Side-chain swaps in a minibinder against an XRE-family transcriptional regulator

The target, an XRE-family transcriptional regulator from Campylobacterales (possibly a single domain of it): MHILNDLTPAELENFYRDIGKNVKNARKEKKISQMQLALAIGHNSVGHIAKAELYKYEKHFSLEQLFKISRILDISLHDLIPE

The starting binder, 94 residues long: GLDESIPPGERADITETLRSRYEDLQLDKKLLKKKLKAAPGFSRAERRAFRKFLRLFKKYTKEILDEADAVGGLSEAQVADARRIRRAAIRALQ

Predicted complex (target, then binder):
Amino acid sequence: MHILNDLTPAELENFYRDIGKNVKNARKEKKISQMQLALAIGHNSVGHIAKAELYKYEKHFSLEQLFKISRILDISLHDLIPE
Amino acid sequence: GLDESIPPGERADITETLRSRYEDLQLDKKLLKKKLKAAPGFSRAERRAFRKFLRLFKKYTKEILDEADAVGGLSEAQVADARRIRRAAIRALQ
Repeated sequence: MHILNDLTPAELENFYRDIGKNVKNARKEKKISQMQLALAIGHNSVGHIAKAELYKYEKHFSLEQLFKISRILDISLHDLIPE
Repeated sequence: GLDESIPPGERADITETLRSRYEDLQLDKKLLKKKLKAAPGFSRAERRAFRKFLRLFKKYTKEILDEADAVGGLSEAQVADARRIRRAAIRALQ
């Protein structure tokens, strides 16, 4: 078990940015648009998905959203989380 | 014209996101064309899903066009393309 004393904002941003990149890559490989993903998830706006894929304006995917995305794309949640 | 009140760094972020959204819209454009061709044969459930798709598509293309007008991140040809497809969605909803 590690104790987090000095997690920088940049480290957390990079983590979310990498998740967004993984979502974008996985979605595009399945040829599913941001709009189709928003429809499949339900109440998400397409704009939120677009921003979260790039981590713009501090938008990121929640764990609940990532779980749903993994099911919609028929991939492992571990494919979306950076190593 | 361009909204000059947007700071340059923020403008760059909006532009990157806008271009990504427009690139992704090309998948939706292909899907819209396929659905329009298939629409005469849609079941009741399929028509409901298609109208939901059309409403979201109409809203999303408006967002892209409004951002493009504010920050100028798309070419005139790309703007015209987005407008043309938005109009097709509007016609299909009527």

The site is mostly helical. At one side, the target's Met35, Leu39 and Val46 form a nonpolar patch. Nearby lie its polar Ser33 and Gln34 and its positively charged Arg27 and Lys28, and the site extends past Ala50 to a loop carrying Lys56 and Tyr57. The binder's first helix spans the site, while its second helix faces the nonpolar patch.

All structures and binding effects described here are computed predictions, and none has been measured. Each variant is compared with the reference, meaning the best design so far, which at first is the starting binder.

1. Does swapping leucine 27 to tyrosine and aspartate 28 to phenylalanine leave binding unchanged? Prediction: No, binding goes down sharply. In the reference, these first-helix residues both meet target Ser33: Leu27 rests against it, and Asp28 hydrogen-bonds to it while touching target Met35. The variant cannot be placed reliably on the target. Phenylalanine cannot make that hydrogen bond, and two rings may crowd the spot, but the swaps' effects are not separated.

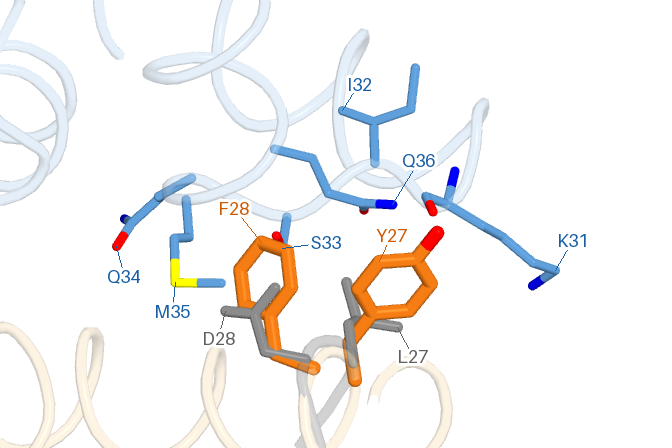
Leucine 27 to tyrosine and aspartate 28 to phenylalanine, overlaid on the reference pose near target Ser33 and Met35, with old side chains gray, new ones orange and target residues blue. These views use one predicted model apiece and draw its polar contacts as dashes; only those that persist from model to model count as bonds in the text.

2. What is the effect on affinity of threonine 17 to tryptophan with aspartate 28 to methionine? Prediction: Affinity decreases greatly. Thr17, in the binder's first helix, ordinarily sits against target Ala50, where tryptophan may be too large. Methionine also removes the carboxylate that bonds to target Ser33. With no dependable model of the complex, both explanations remain inferences.

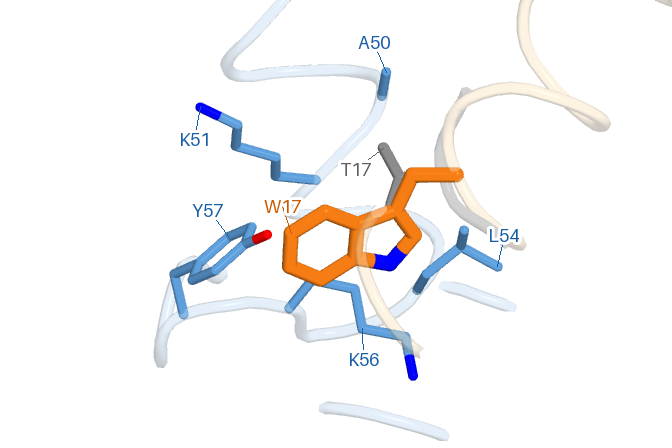
Threonine 17 to tryptophan, overlaid on the reference pose beside target Ala50, Lys51 and Lys56.

3. Is this binder improved by aspartate 28 to tyrosine alone? Prediction: It appears not; binding worsens severely. No clear bound arrangement emerges, so a swap at this position is enough to unsettle the interface. Tyrosine can form hydrogen bonds, but its hydroxyl probably lies too far out to replace aspartate at target Ser33.

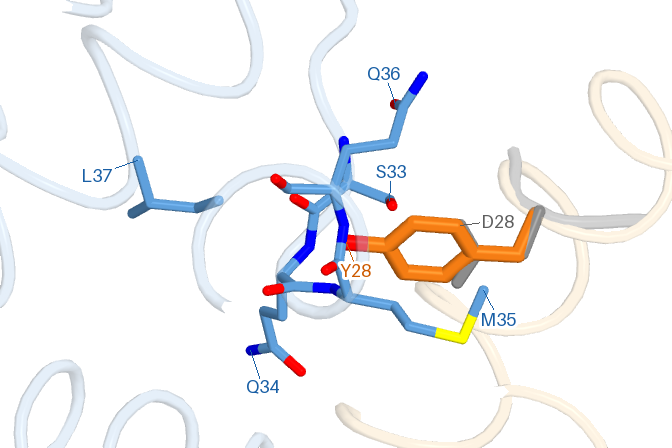
Aspartate 28 to tyrosine, overlaid on the reference pose near target Ser33, Met35 and Gln36.

4. Would leucine 27 to asparagine plus tyrosine 60 to leucine hurt how this binder sticks to the target? Prediction: Yes, it is expected to hurt. In the reference, binder Leu27 touches target Ser33, while Tyr60 on the second helix hydrogen-bonds to target Gln34 and leans on Val46. The variant's placement is uncertain, and either swap could be responsible.

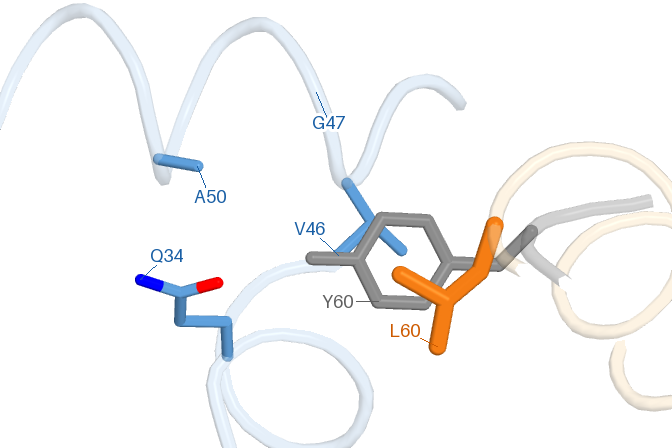
Tyrosine 60 to leucine, with target Gln34, Val46 and Ala50.

5. Does aspartate 28 to glutamine leave binding unchanged? Prediction: No, binding goes down. The loss is smaller than with tyrosine, although this variant also lacks a trustworthy bound structure. Glutamine is polar, but longer than aspartate and uncharged, which suggests that the position beside target Ser33 needs short reach, negative charge or both.

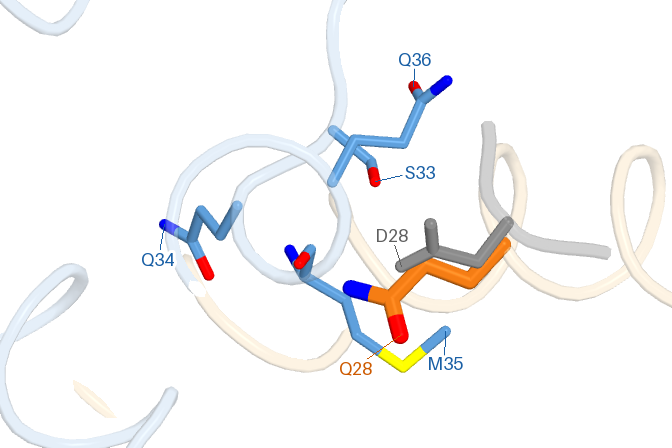
Aspartate 28 to glutamine, with target Ser33, Met35 and Gln36.

6. How does aspartate 24 to proline affect the binder's affinity? Prediction: Affinity decreases. Asp24 of the first helix forms salt bridges with target Arg27 and Lys28, nestles against Ser33 and Gln34, and hydrogen-bonds to the Gln34 backbone. Proline offers no carboxylate and tends to distort helices. Either could matter, since the model does not settle where the variant sits.

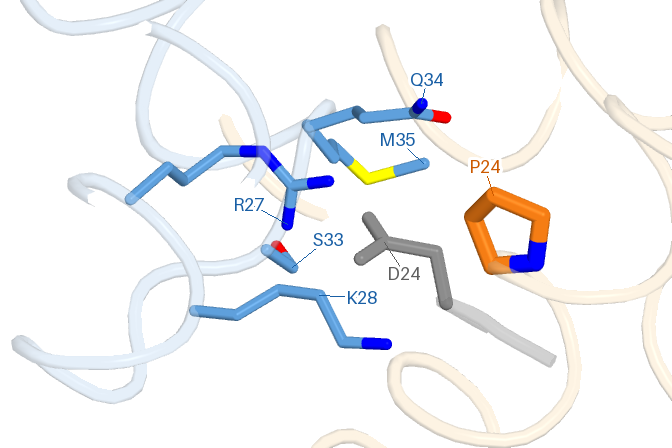
Aspartate 24 to proline, with target Arg27, Lys28 and Gln34.

7. Is this binder improved by leucine 56 to phenylalanine? Prediction: It appears not; little changes. Leu56, on the second helix, touches target Met35, Leu39 and Val46, and phenylalanine trades Val46 for Ala38. Elsewhere, binder Asp28 gains a hydrogen bond to target Gln36, while binder Asp24 loses its salt bridge to target Lys28. These shifts may cancel out, and the starting binder remains the reference.

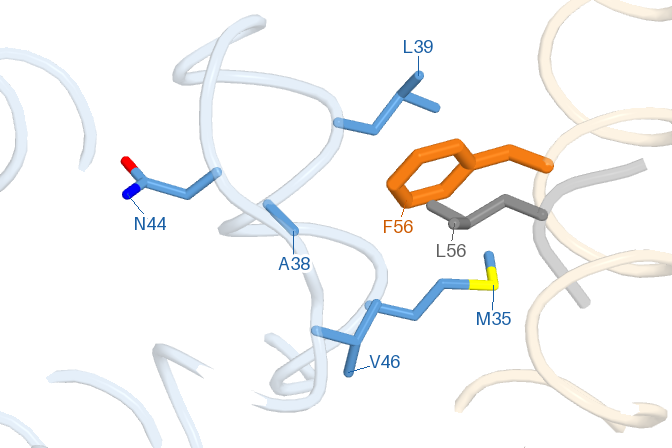
Leucine 56 to phenylalanine, with target Met35, Ala38, Leu39 and Val46.

8. Would tyrosine 60 to asparagine hurt the binder's hold on the target? Prediction: No, it should help, and by a lot. Asn60 keeps the contact with target Val46 but gives up the hydrogen bond to Gln34. Binder Ile14 now meets target Tyr57, binder Arg21 meets target Gly47, and binder Lys59 hydrogen-bonds to the backbone of target Asn44. Removing the bulky ring may let both helices settle more favorably. This variant becomes the reference.

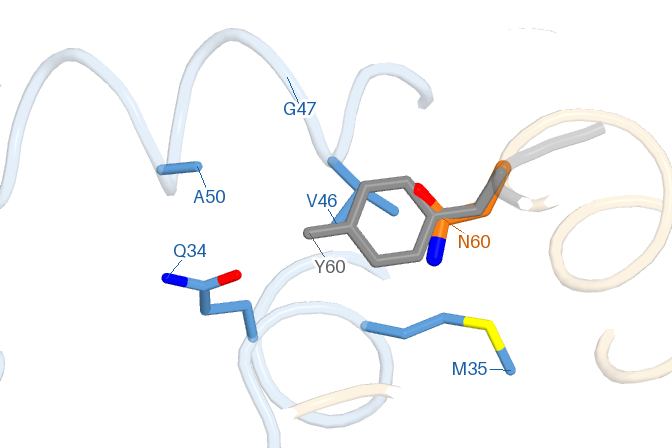
Tyrosine 60 to asparagine, with target Gln34, Val46 and Gly47.

9. Does swapping leucine 56 to alanine and phenylalanine 57 to leucine leave binding unchanged? Prediction: No, binding goes up. On the second helix, Ala56 still touches target Met35 and Leu39, though no longer Val46, and Leu57 keeps the contact with Met35. Binder Arg21 picks up target Val46, while binder Phe53 loses target Leu39 and binder Lys59 loses its backbone hydrogen bond. Smaller nonpolar side chains may fit this patch better, but neither swap can be credited alone. Both are carried forward.

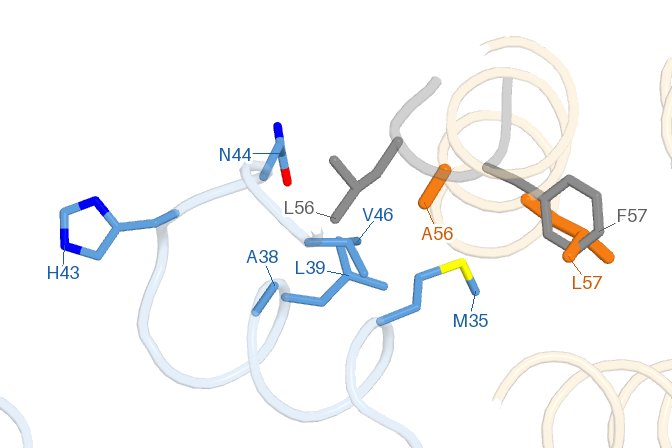
Leucine 56 to alanine and phenylalanine 57 to leucine, with target Met35, Leu39 and Val46.

10. What happens to affinity with aspartate 13 to glycine and aspartate 24 to tyrosine? Prediction: Affinity decreases greatly. Asp13, in the first helix, forms a salt bridge with target Lys56 and lies against Tyr57, whereas glycine hardly reaches either. Binder Tyr24 touches target Lys24, Arg27, Lys28 and Gln34, but without aspartate's salt bridge or backbone hydrogen bond. The new surface contact seems a poor exchange for the lost charge pairing.

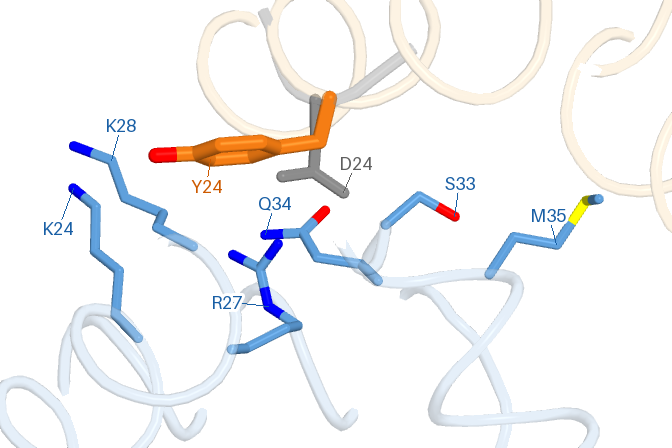
Aspartate 24 to tyrosine, with target Lys24, Arg27, Lys28 and Gln34.

11. Is this binder improved by glutamate 10 to valine? Prediction: It appears not; binding stays about the same. Glu10, early in the first helix, rests on target Tyr57, which the shorter valine only grazes. That contact seems to contribute little, and the swap is not kept.

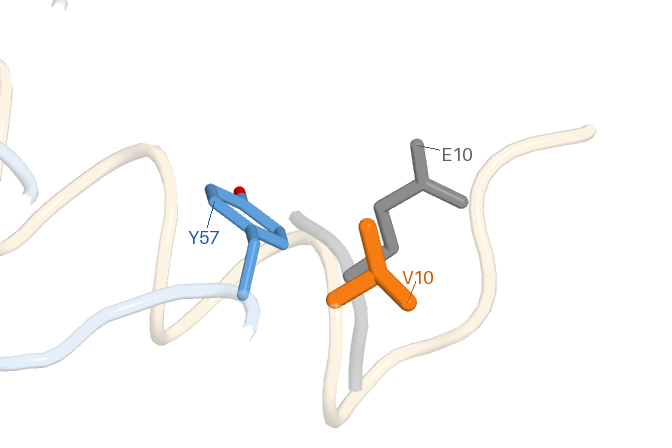
Glutamate 10 to valine, with target Tyr57.

12. Would threonine 17 to phenylalanine plus aspartate 28 to leucine hurt binding? Prediction: Yes, it is expected to hurt badly. The model finds no convincing way to seat this variant. Leucine is close to aspartate in shape but cannot hydrogen-bond to target Ser33, and phenylalanine may crowd target Ala50. Since swaps at binder position 28 do harm on their own, the ring's share is unknown.

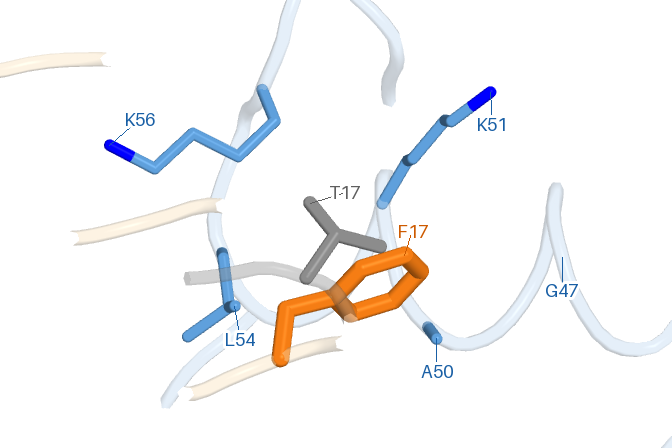
Threonine 17 to phenylalanine, with target Ala50, Lys51 and Leu54.

13. Does phenylalanine 53 to aspartate leave binding unchanged? Prediction: Yes, essentially unchanged. Phe53 on the second helix lies against target Met35, while aspartate only skims Met35 and Leu39. A charge beside a nonpolar patch is often costly, so this position is probably peripheral. The reference keeps phenylalanine.

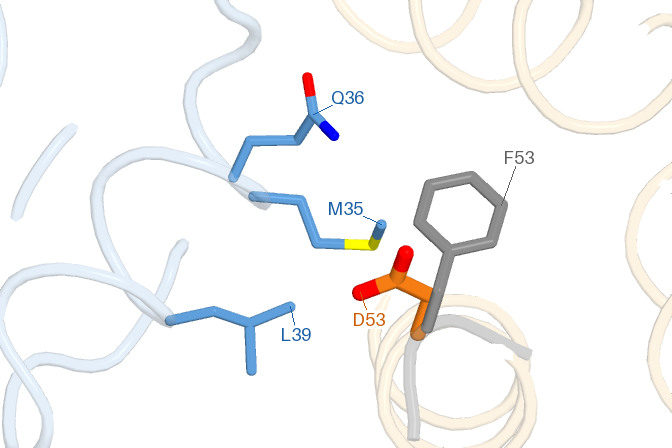
Phenylalanine 53 to aspartate, with target Met35, Gln36 and Leu39.

14. What is the effect on affinity of isoleucine 14 to arginine with threonine 17 to valine? Prediction: Affinity increases. Position 14 of the first helix only brushes target Tyr57, before and after. Position 17 shifts from target Ala50 to Lys51 and Lys56, and binder Asn60 gains contact with target Met35. Valine replaces threonine's hydroxyl with a methyl group, which may suit the lysines' hydrocarbon stems, although neither swap is tested alone. Both enter the reference.

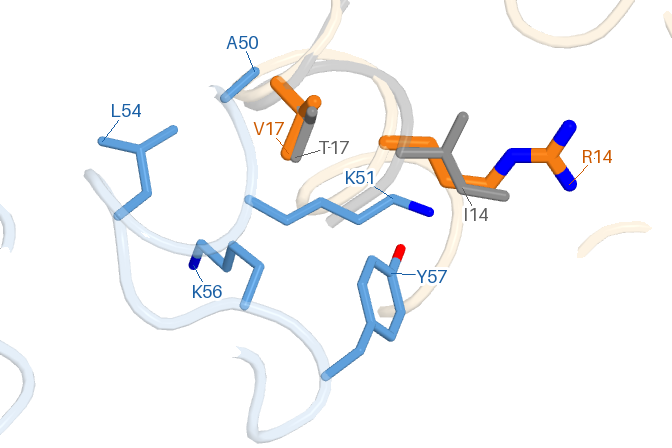
Isoleucine 14 to arginine and threonine 17 to valine, with target Ala50, Lys51, Lys56 and Tyr57.

15. Is this binder improved by aspartate 24 to asparagine and leucine 57 to tryptophan? Prediction: It appears not; binding worsens greatly. The binder adopts a different pose. Its Asn24 leaves target Arg27, Ser33 and Gln34 to hydrogen-bond with target His60 and touch Ser62, while its Trp57 leaves target Met35 and makes only glancing contact with Tyr16. Lost charge, added bulk or both may disfavor the original site.

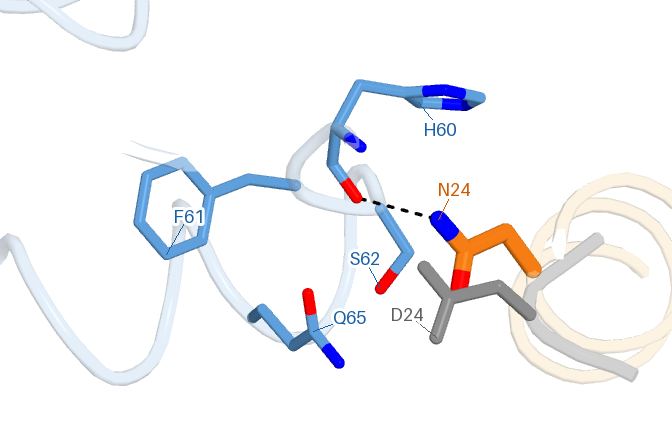
Aspartate 24 to asparagine, with the reference binder overlaid on the new pose near target His60 and Ser62.

16. Would aspartate 24 to glutamine plus alanine 56 to tryptophan hurt how this binder sticks? Prediction: Yes, it should hurt a great deal. Binder Gln24 still touches target Arg27 and Gln34, but a hydrogen bond replaces the salt bridge, and the bond to the Gln34 backbone disappears. Binder Trp56 adds target Ala38 and Val46 to its contacts with Met35 and Leu39. The weakened polar anchoring is a plausible cause, though tryptophan's bulk may contribute.

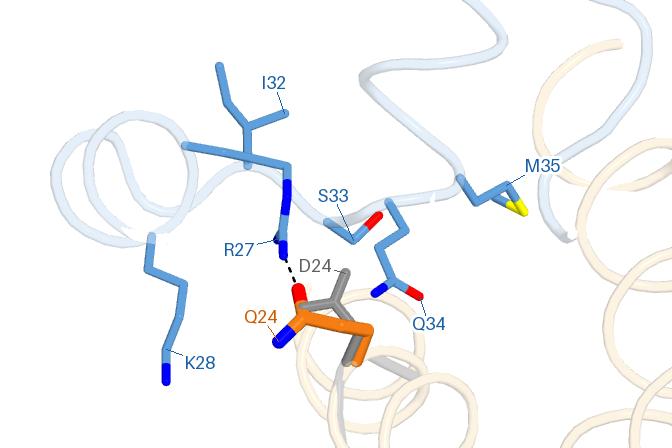
Aspartate 24 to glutamine, with target Arg27, Ser33 and Gln34.

17. Does swapping glutamate 16 to valine and phenylalanine 53 to isoleucine leave binding unchanged? Prediction: Yes, more or less. Glu16 of the first helix touches target Leu54 and forms a salt bridge with Lys56, while valine scarcely reaches them. Binder Ile53 likewise has only faint contact with target Met35 and Leu39. A new salt bridge between binder Glu23 and target Lys28 may offset these losses. Neither swap is kept.

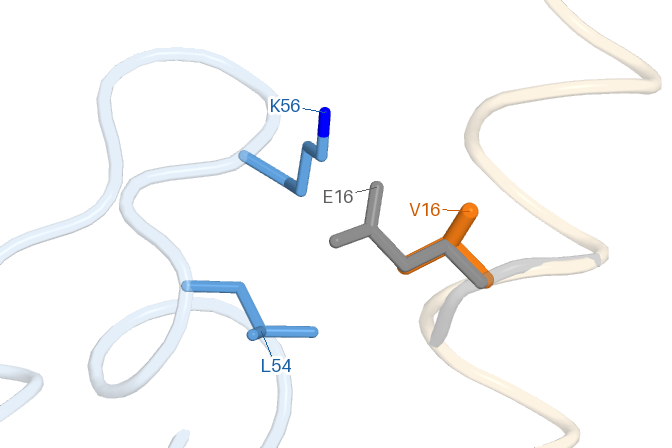
Glutamate 16 to valine, with target Leu54 and Lys56.

The best design overall is variant 14, predicted to bind far better than the start. It carries isoleucine 14 to arginine, threonine 17 to valine, leucine 56 to alanine, phenylalanine 57 to leucine and tyrosine 60 to asparagine.

Its sequence: GLDESIPPGERADRTEVLRSRYEDLQLDKKLLKKKLKAAPGFSRAERRAFRKFLRALKKNTKEILDEADAVGGLSEAQVADARRIRRAAIRALQ

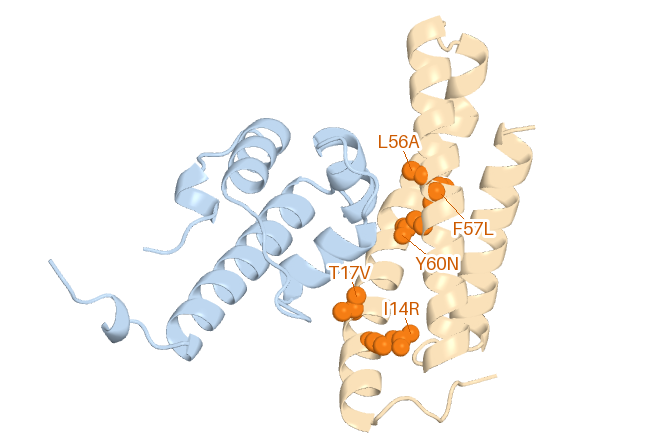
The whole final complex, with the target pale blue, the binder pale orange and side chains that differ from the start shown as orange spheres.

Against this target, the predictions favor short, acidic side chains at binder positions 24 and 28. Asp24 pairs with target Arg27 and the Gln34 backbone, and Asp28 hydrogen-bonds to target Ser33. Every variant that replaces either is predicted to bind worse, even with a similar amide, although many carry a second swap. Toward the target's Lys56 loop, the favored design keeps Asp13 for a salt bridge and has a compact, nonpolar Val17 alongside Arg14, though none of these is tested singly.

On the second helix, the predictions favor modest size: asparagine at position 60, the clearest single gain, and alanine with leucine at 56 and 57 against the target's Met35 patch. Binder positions 10, 16 and 53 appear tolerant of the swaps tried. The main thing to avoid is giving up Asp24 or Asp28. Large rings at binder positions 17, 56 and 57 also show no predicted benefit in the variants tried, even where they touch more of the target.